The starting design was a 119-residue nanobody (VHH) directed at a DUF771 domain-containing protein from Sporolactobacillus. The target sequence may represent just one domain of that protein.

Target: MEQDKTFWNFKDLEQHTGYKYLWLTRNILFRPEWRKKLDADNGGPVFYPRRPGQRWKFIAEPMEQFLKDNFKDLFREAG

Starting design: QVQLQESGGGLVQAGGSLRLSCAASGTTGRAAVMGWYRQAPGKQREWVAGIFSSGIKAYADFVKGRFTISRDNAKNTVFLQMNSLKPEDTAVYYCNRYDSDGPGKGGPWGKGTQVTVSS

Co-folded model of the target and the binder:
């Protein structure tokens, strides 16, 4: 893949978080409250696929910062 | 079923240090996320720190650089190094974990480990 740390593909996100595609999409990427912050159309770090076959793309540094800044709310007491 | 065992608490004077450990046992795989929480008497449990499997770390604002979270993925263990302790840090400390393969919910809480900071 291209050089580290400027952009992540989806596998990079999975490796950094430890979660798989279904969990990440269901609980973070497609939740409206998170998508509002994450979508590149709103200034966020995530380029959501718009057409079949289009790949996910993440701007690495701000995506990592999002994970750090929102950790407590992403993983609020679930049980 | 996952069981969580917190340890390392104790009585310490203000300015002192403690290192907390949390071991998980059971049949679950490696946790995607581990975290530390605390609960003082009469207060709600509050998040202290979290760590992703890659080592990305996050801290509550009140930590202000005093605590460091770390993990040993091979042993399913998470640690909290606590320095410059203040009386306000007095609480029962709990860990939690979130598995990568399940629905996104944490396991049952353990009994916790008491940290008492005297002035």
């Amino acid at each position: 893949m291209e050089q580290d740390k400027t952009f992540w593909n989806f596998k990079d996100l999975e490796q950094h978080t430890g979660y798989k595609y279904l969990w990440l999409t269901r609980n973070i990427l497609f939740r409206p409250e998170w998508r509002k912050k994450l979508d590149a159309d709103n200034g966020g770090p995530v380029f959501y696929p718009r057409r079949p076959g289009q790949r996910w793309k993440f701007i690495a540094e701000p995506m990592e910062q999002f994970l750090k800044d929102n950790f407590k709310d992403l993983f609020r007491e679930a049980g | 079923q996952v069981q969580l065992q917190e340890s390392g608490g104790g009585l310490v004077q203000a300015g002192g240090s403690l290192r907390l450990s949390c071991a998980a046992s059971g049949t679950t795989g490696r946790a995607a996320v581990m975290g530390w929480y605390r609960q003082a008497p009469g207060k709600q449990r509050e998040w202290v720190a979290g760590i992703f499997s890659s080592g990305i770390k996050a801290y509550a604002d009140f930590v202000k650089g005093r605590f460091t979270i770390s993990r040993d993925n091979a042993k399913n263990t998470v640690f909290l190094q606590m320095n410059s302790l203040k009386p306000e840090d007095t609480a029962v400390y709990y860990c939690n974990r979130y598995d990568s393969d399940g629905p996104g919910k944490g396991g049952p809480w353990g009994k916790g480990t008491q940290v008492t900071v005297s002035s």

Every structure and every effect on binding described here came from computational prediction, and none was measured. Residues are numbered sequentially along each chain, not by an antibody scheme.

The nanobody sat against two parts of the target: the end of a helix and the adjoining loop, from His16 to Tyr19, and a helical stretch from Glu64 to Ala78. In CDR1, Ala32 lay against target Gly18 and Tyr19, and Val33 against Tyr19, Phe71 and Phe75. In CDR2, Phe52 met target Thr17, Leu67, Phe71 and Phe75, while Ser53 and Ser54 hydrogen-bonded to the backbone of Gly18 and His16, respectively. Binder Ile56 rested on target His16, Glu64 and Lys68, and binder Ala58 on Lys68 and Phe71. Tyr98 of CDR3 touched target Phe75. From the framework, Trp47 covered target Phe71 and Lys72, and Trp109 reached target Glu77.

## Variant 1: p.Arg97Lys

With p.Arg97Lys in CDR3, predicted binding was essentially unchanged. Neither arginine nor lysine made a persistent contact with the target, so the exchange of one positive side chain for another probably had little to act on. The starting design remained the current lead.

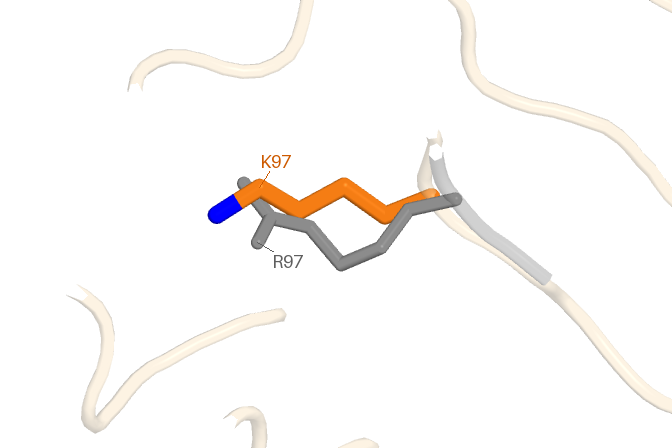
The p.Arg97Lys site, with the old side chain in gray and the new in orange; target residues, blue in close-ups, are too distant to appear here. Here and below, any dashes link polar atoms that lie close in one sampled model; only those that persist from model to model count as bonds in the text.

## Variant 2: p.Phe52Ser

The CDR2 mutation p.Phe52Ser was predicted to weaken binding greatly. Phenylalanine had bridged target Thr17 and the hydrophobic group of Leu67, Phe71 and Phe75. The serine variant could not be placed reliably on the target, so its contacts were unknown, but a small polar side chain would presumably leave that surface poorly covered. Phe52 was kept.

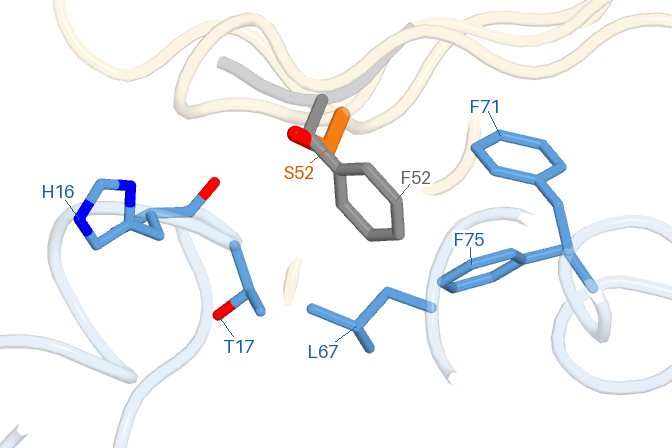
The p.Phe52Ser variant laid onto the earlier design's pose, with target His16, Thr17, Leu67, Phe71 and Phe75.

## Variant 3: p.Tyr98Leu

Computed binding went down sharply with p.Tyr98Leu in CDR3. Tyrosine had leaned on target Phe75, and with leucine no dependable binding arrangement emerged. The shorter, branched side chain may have lacked the reach or shape for this spot, despite being hydrophobic. The mutation was dropped.

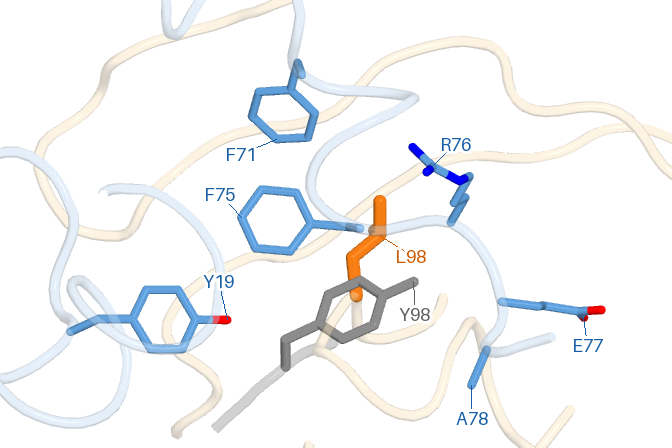
The p.Tyr98Leu site with target Tyr19, Phe71 and Phe75 through Ala78.

## Variant 4: p.Ala58Phe

In CDR2, p.Ala58Phe was computed to be highly unfavorable. The alanine methyl group had fitted against target Lys68 and Phe71, whereas the variant's position on the target was uncertain. A likely reading was that a phenyl ring had no room so close to the helix. The starting design stayed in place.

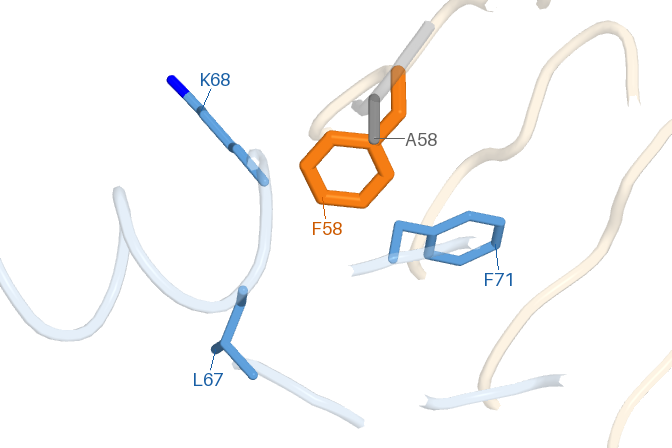
The p.Ala58Phe site with target Leu67, Lys68 and Phe71.

## Variant 5: p.Tyr98Arg

The CDR3 mutation p.Tyr98Arg was predicted to boost binding greatly. Arginine preserved the contact with target Phe75 and added a hydrogen bond to the backbone of target Arg76, although binder Val33 lost touch with target Tyr19. Arginine can lay its long stem along an aromatic ring while offering a positive tip to the carbonyls exposed near a helix end, which may explain the gain. This variant became the current lead.

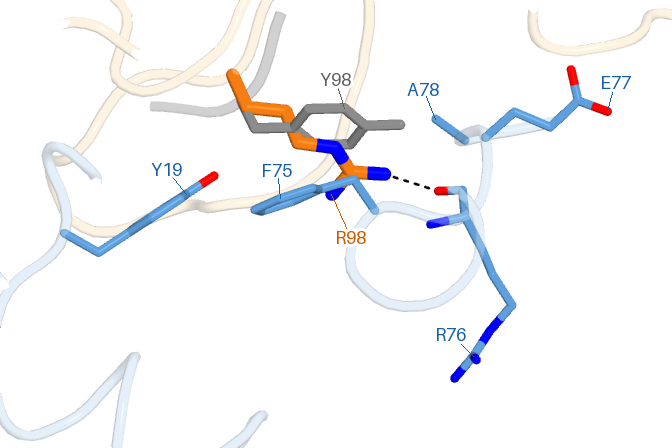
The p.Tyr98Arg site with target Tyr19, Phe75, Arg76, Glu77 and Ala78.

## Variant 6: p.Ser54Gly

Predicted binding was improved by p.Ser54Gly in CDR2. Serine had pressed against target His16 and hydrogen-bonded to its backbone. Glycine instead formed a hydrogen bond with His16 from main chain to main chain, and binder Val33 regained target Tyr19. Glycine allows backbone angles that other residues resist, so the loop may have settled more comfortably against the target. The mutation was carried forward, making p.Ser54Gly + p.Tyr98Arg the current lead.

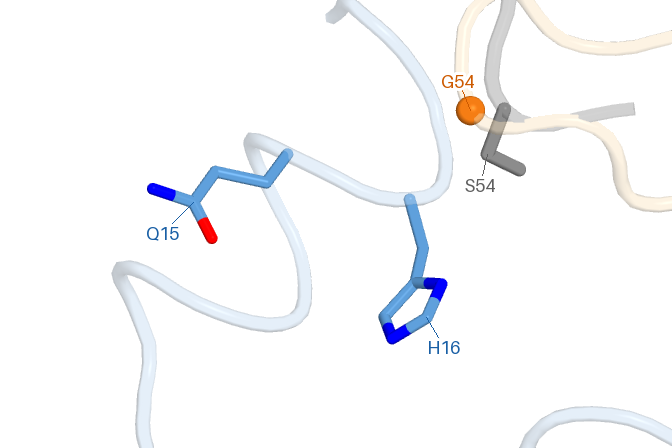
The p.Ser54Gly site with target Gln15 and His16.

## Variant 7: p.Val33Tyr

With p.Val33Tyr in CDR1, computed binding went down. Tyrosine retained valine's contacts with target Phe71 and Phe75 but not with Tyr19. Binder Phe52 traded target Leu67 for Tyr19 and Leu74, and the hydrogen bond between binder Gly54 and target His16 disappeared. The large, rigid ring appeared to disturb the seating of neighboring CDR2, and the mutation was not retained.

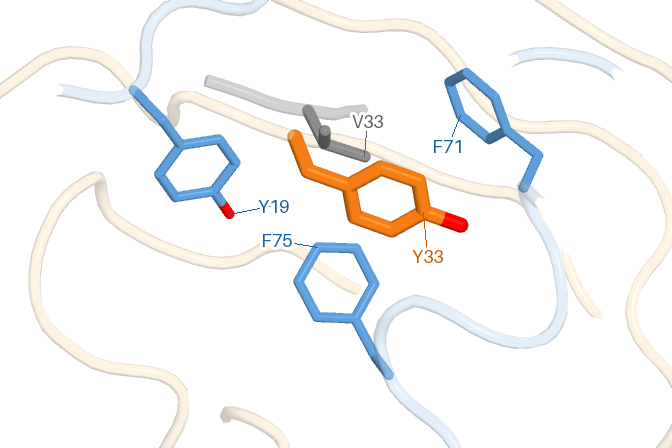
The p.Val33Tyr site with target Tyr19, Phe71 and Phe75.

## Variant 8: p.Arg98Tyr

Restoring the original CDR3 residue through p.Arg98Tyr was predicted to diminish binding. Both side chains lay against target Phe75, and the earlier hydrogen bond to target Arg76 was not evident in the current lead, so the contacts did not explain the difference. Arginine's charge or flexibility may have mattered. Arg98 stayed.

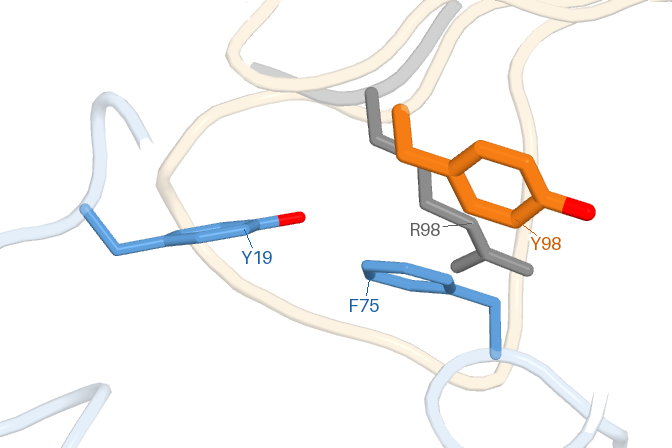
The p.Arg98Tyr site with target Tyr19 and Phe75.

## Variant 9: p.Ser100Tyr

Further along CDR3, p.Ser100Tyr reduced predicted binding. Serine had only grazed target Gly18 and Tyr19. Tyrosine settled against both, but binder Ala32 lost its contact with Gly18. The ring may have competed with CDR1 for the same short loop, gaining its contacts at the expense of an existing fit. Ser100 was kept.

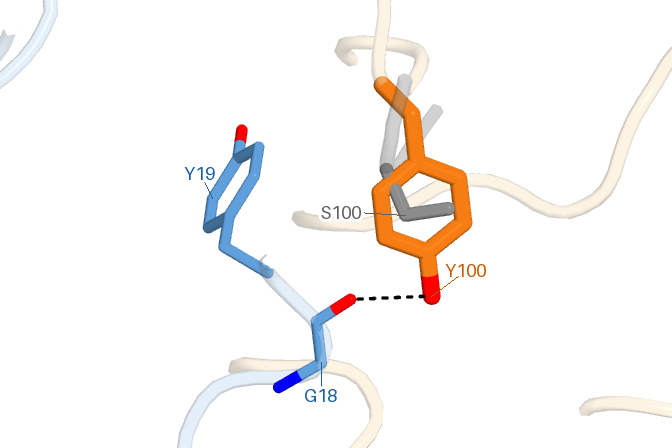
The p.Ser100Tyr site with target Gly18 and Tyr19.

## Variant 10: p.Arg98Lys

Computed binding held roughly steady with p.Arg98Lys in CDR3. Lysine rested on target Phe75 as arginine had. Taken with the tyrosine and leucine results, this suggested that the position suited a long, flexible, positively charged side chain and did not strictly require arginine. The current lead was unchanged.

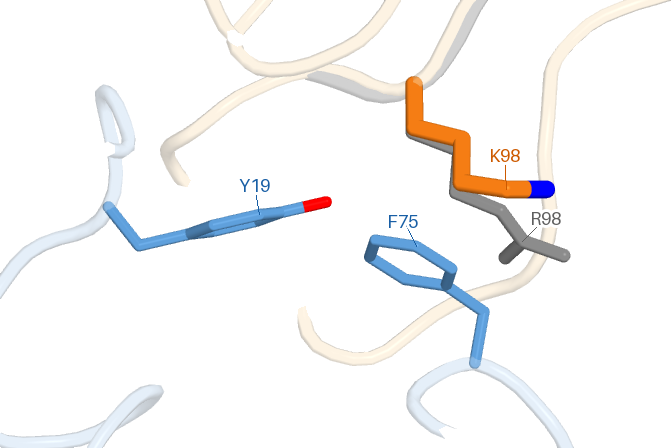
The p.Arg98Lys site with target Tyr19 and Phe75.

## Variant 11: p.Val33Met

The CDR1 mutation p.Val33Met was predicted to strengthen binding. Methionine kept valine's contacts with target Tyr19, Phe71 and Phe75 and extended to Leu74. Binder Tyr37 and Asn96 now also closed against target Phe75, and binder Arg98 hydrogen-bonded to its backbone.

An unbranched, flexible hydrophobic chain could plausibly thread between the aromatic rings, reaching deeper than valine without the disruption seen with tyrosine. The current lead became p.Val33Met + p.Ser54Gly + p.Tyr98Arg.

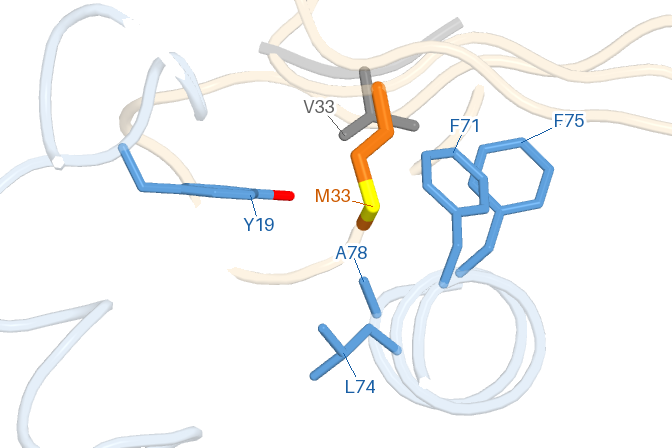
The p.Val33Met site with target Tyr19, Phe71, Leu74, Phe75 and Ala78.

## Variant 12: p.Arg98Tyr

Repeated with binder Met33 present, p.Arg98Tyr sent computed binding steeply down. Arginine had contacted target Phe75, Ala78 and Gly79 and hydrogen-bonded to the Phe75 backbone, whereas tyrosine merely lay against Phe75. Binder Met33 lost target Tyr19 and Leu74, and binder Tyr37 lost Phe75. Binder Phe52 picked up target Tyr19, and the backbone of binder Gly102 hydrogen-bonded to target Trp23, but these did not compensate.

The penalty was larger than in variant 8, perhaps because Arg98 and Met33 now supported a shared arrangement around target Phe75. Arg98 was again retained.

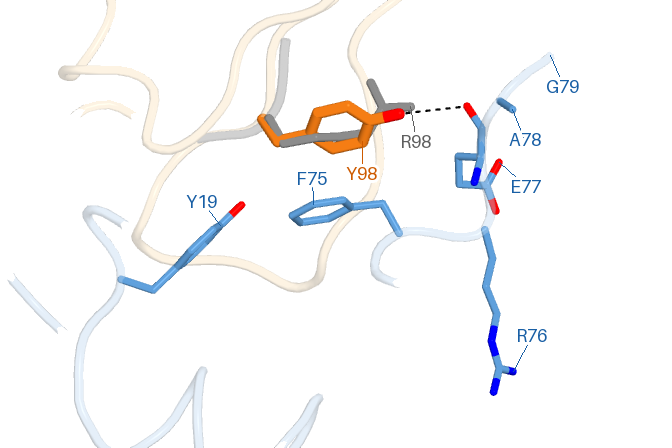
The p.Arg98Tyr site with target Tyr19 and Phe75 through Gly79.

## Variant 13: p.Lys105Arg

The CDR3 mutation p.Lys105Arg was computed to be about neutral. Either side chain only brushed target Ala78, consistent with a peripheral position where the form of the positive group mattered little. The mutation was not carried forward.

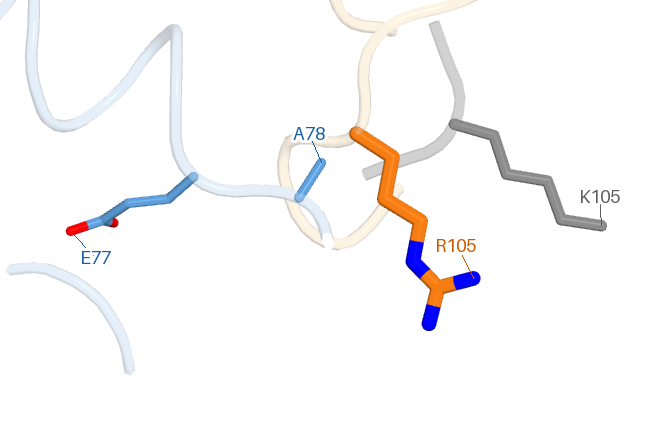
The p.Lys105Arg site with target Glu77 and Ala78.

## Variant 14: p.Lys57Glu

Reversing a CDR2 charge with p.Lys57Glu left predicted binding much the same. Both residues made only glancing contact with target Lys68. Glutamate can pair with lysine, but no salt bridge appeared, probably because the charged groups were too far apart or too exposed to solvent. The current lead kept Lys57.

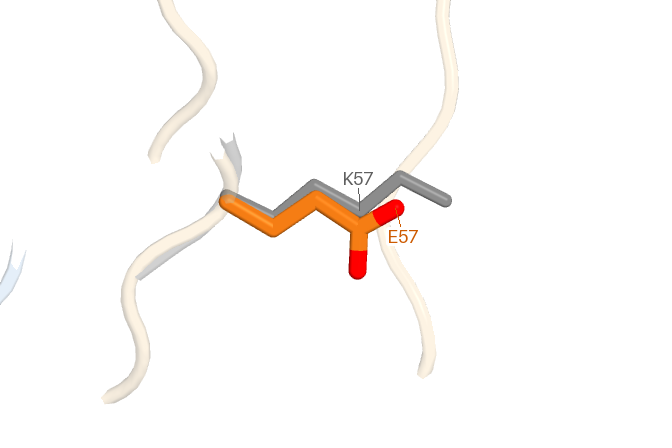
The p.Lys57Glu site, with no target residue near enough to be drawn.

## Variant 15: p.Gly35Phe

Predicted binding was greatly reduced by p.Gly35Phe in CDR1. Glycine had scarcely reached target Phe75, while phenylalanine pressed on both Phe71 and Phe75. However, binder Tyr37 and Asn96 lost their contacts with Phe75, and binder Arg98 lost its hydrogen bond to that residue's backbone. The absence of a side chain at position 35 seemed to provide the room in which the target's ring sat. Gly35 was kept.

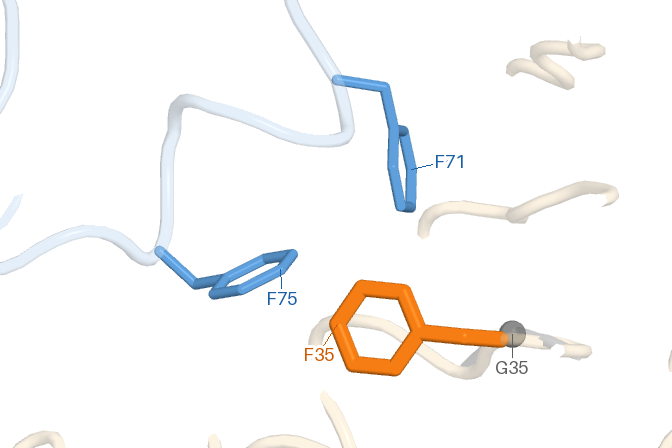
The p.Gly35Phe site with target Phe71 and Phe75.

## Variant 16: p.Phe52Leu

In CDR2, p.Phe52Leu was predicted to weaken binding. Phenylalanine had contacted target Thr17, Leu67 and Phe71, and leucine exchanged Leu67 for Phe75. Binder Arg98 gained a hydrogen bond to the backbone of target Arg76, but binder Met33 lost target Leu74, binder Tyr37 lost target Phe75, and binder Gly54 lost its bond to target His16. Unlike serine earlier, leucine still gave a defined interface, suggesting that hydrophobic bulk did part of the job while the full ring fitted better. The mutation was set aside.

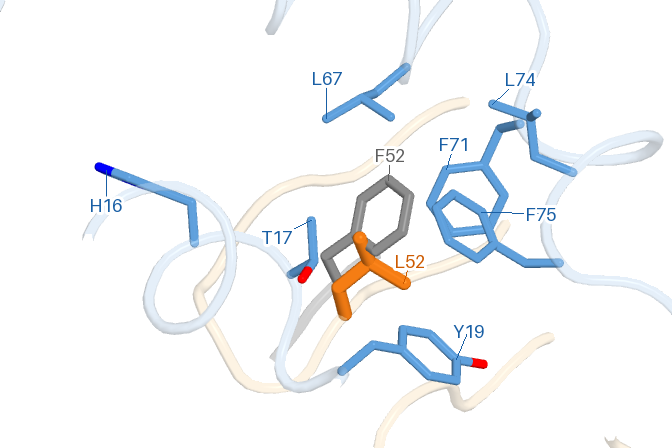
The p.Phe52Leu site with target His16, Thr17, Tyr19, Leu67, Phe71, Leu74 and Phe75.

## Final design

The best design overall was variant 11, p.Val33Met + p.Ser54Gly + p.Tyr98Arg. Its predicted binding was greatly improved over the start, and its interface was modelled with confidence.

Final design: QVQLQESGGGLVQAGGSLRLSCAASGTTGRAAMMGWYRQAPGKQREWVAGIFSGGIKAYADFVKGRFTISRDNAKNTVFLQMNSLKPEDTAVYYCNRRDSDGPGKGGPWGKGTQVTVSS

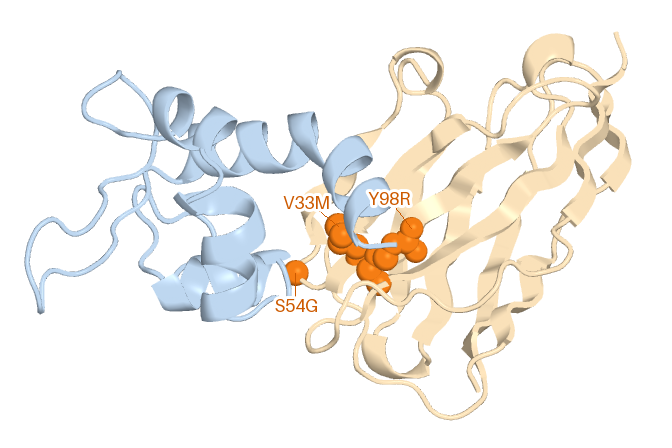
The whole final complex, with the target in pale blue, the binder in pale orange and the side chains that differ from the start as orange spheres.

## What the predictions favored

The predictions favored a binder that fitted closely around the target's hydrophobic patch of Tyr19, Leu67, Phe71, Leu74 and Phe75. That meant a flexible hydrophobic side chain at binder position 33, where methionine did best, and phenylalanine at 52. Position 98 favored a long, positive side chain beside target Phe75 and the helix end. Lysine matched arginine there, though it was tried only before Met33 was introduced. At 54, glycine was preferred to serine against the backbone of target His16. Binder Ala32, Tyr37, Trp47, Ile56 and Asn96 also lined the interface, but their preferences were not tested.

The predictions argued against shrinking binder Phe52 and against tyrosine or leucine at 98, while the mutations at 57, 97 and 105 made little difference. They also disfavored adding aromatic bulk at 33, 35, 58 or 100, even where the new ring found contacts of its own. Computed binding was best served by keeping binder Gly35, Ala58 and Ser100 small, probably because this left room for the target's own aromatic side chains.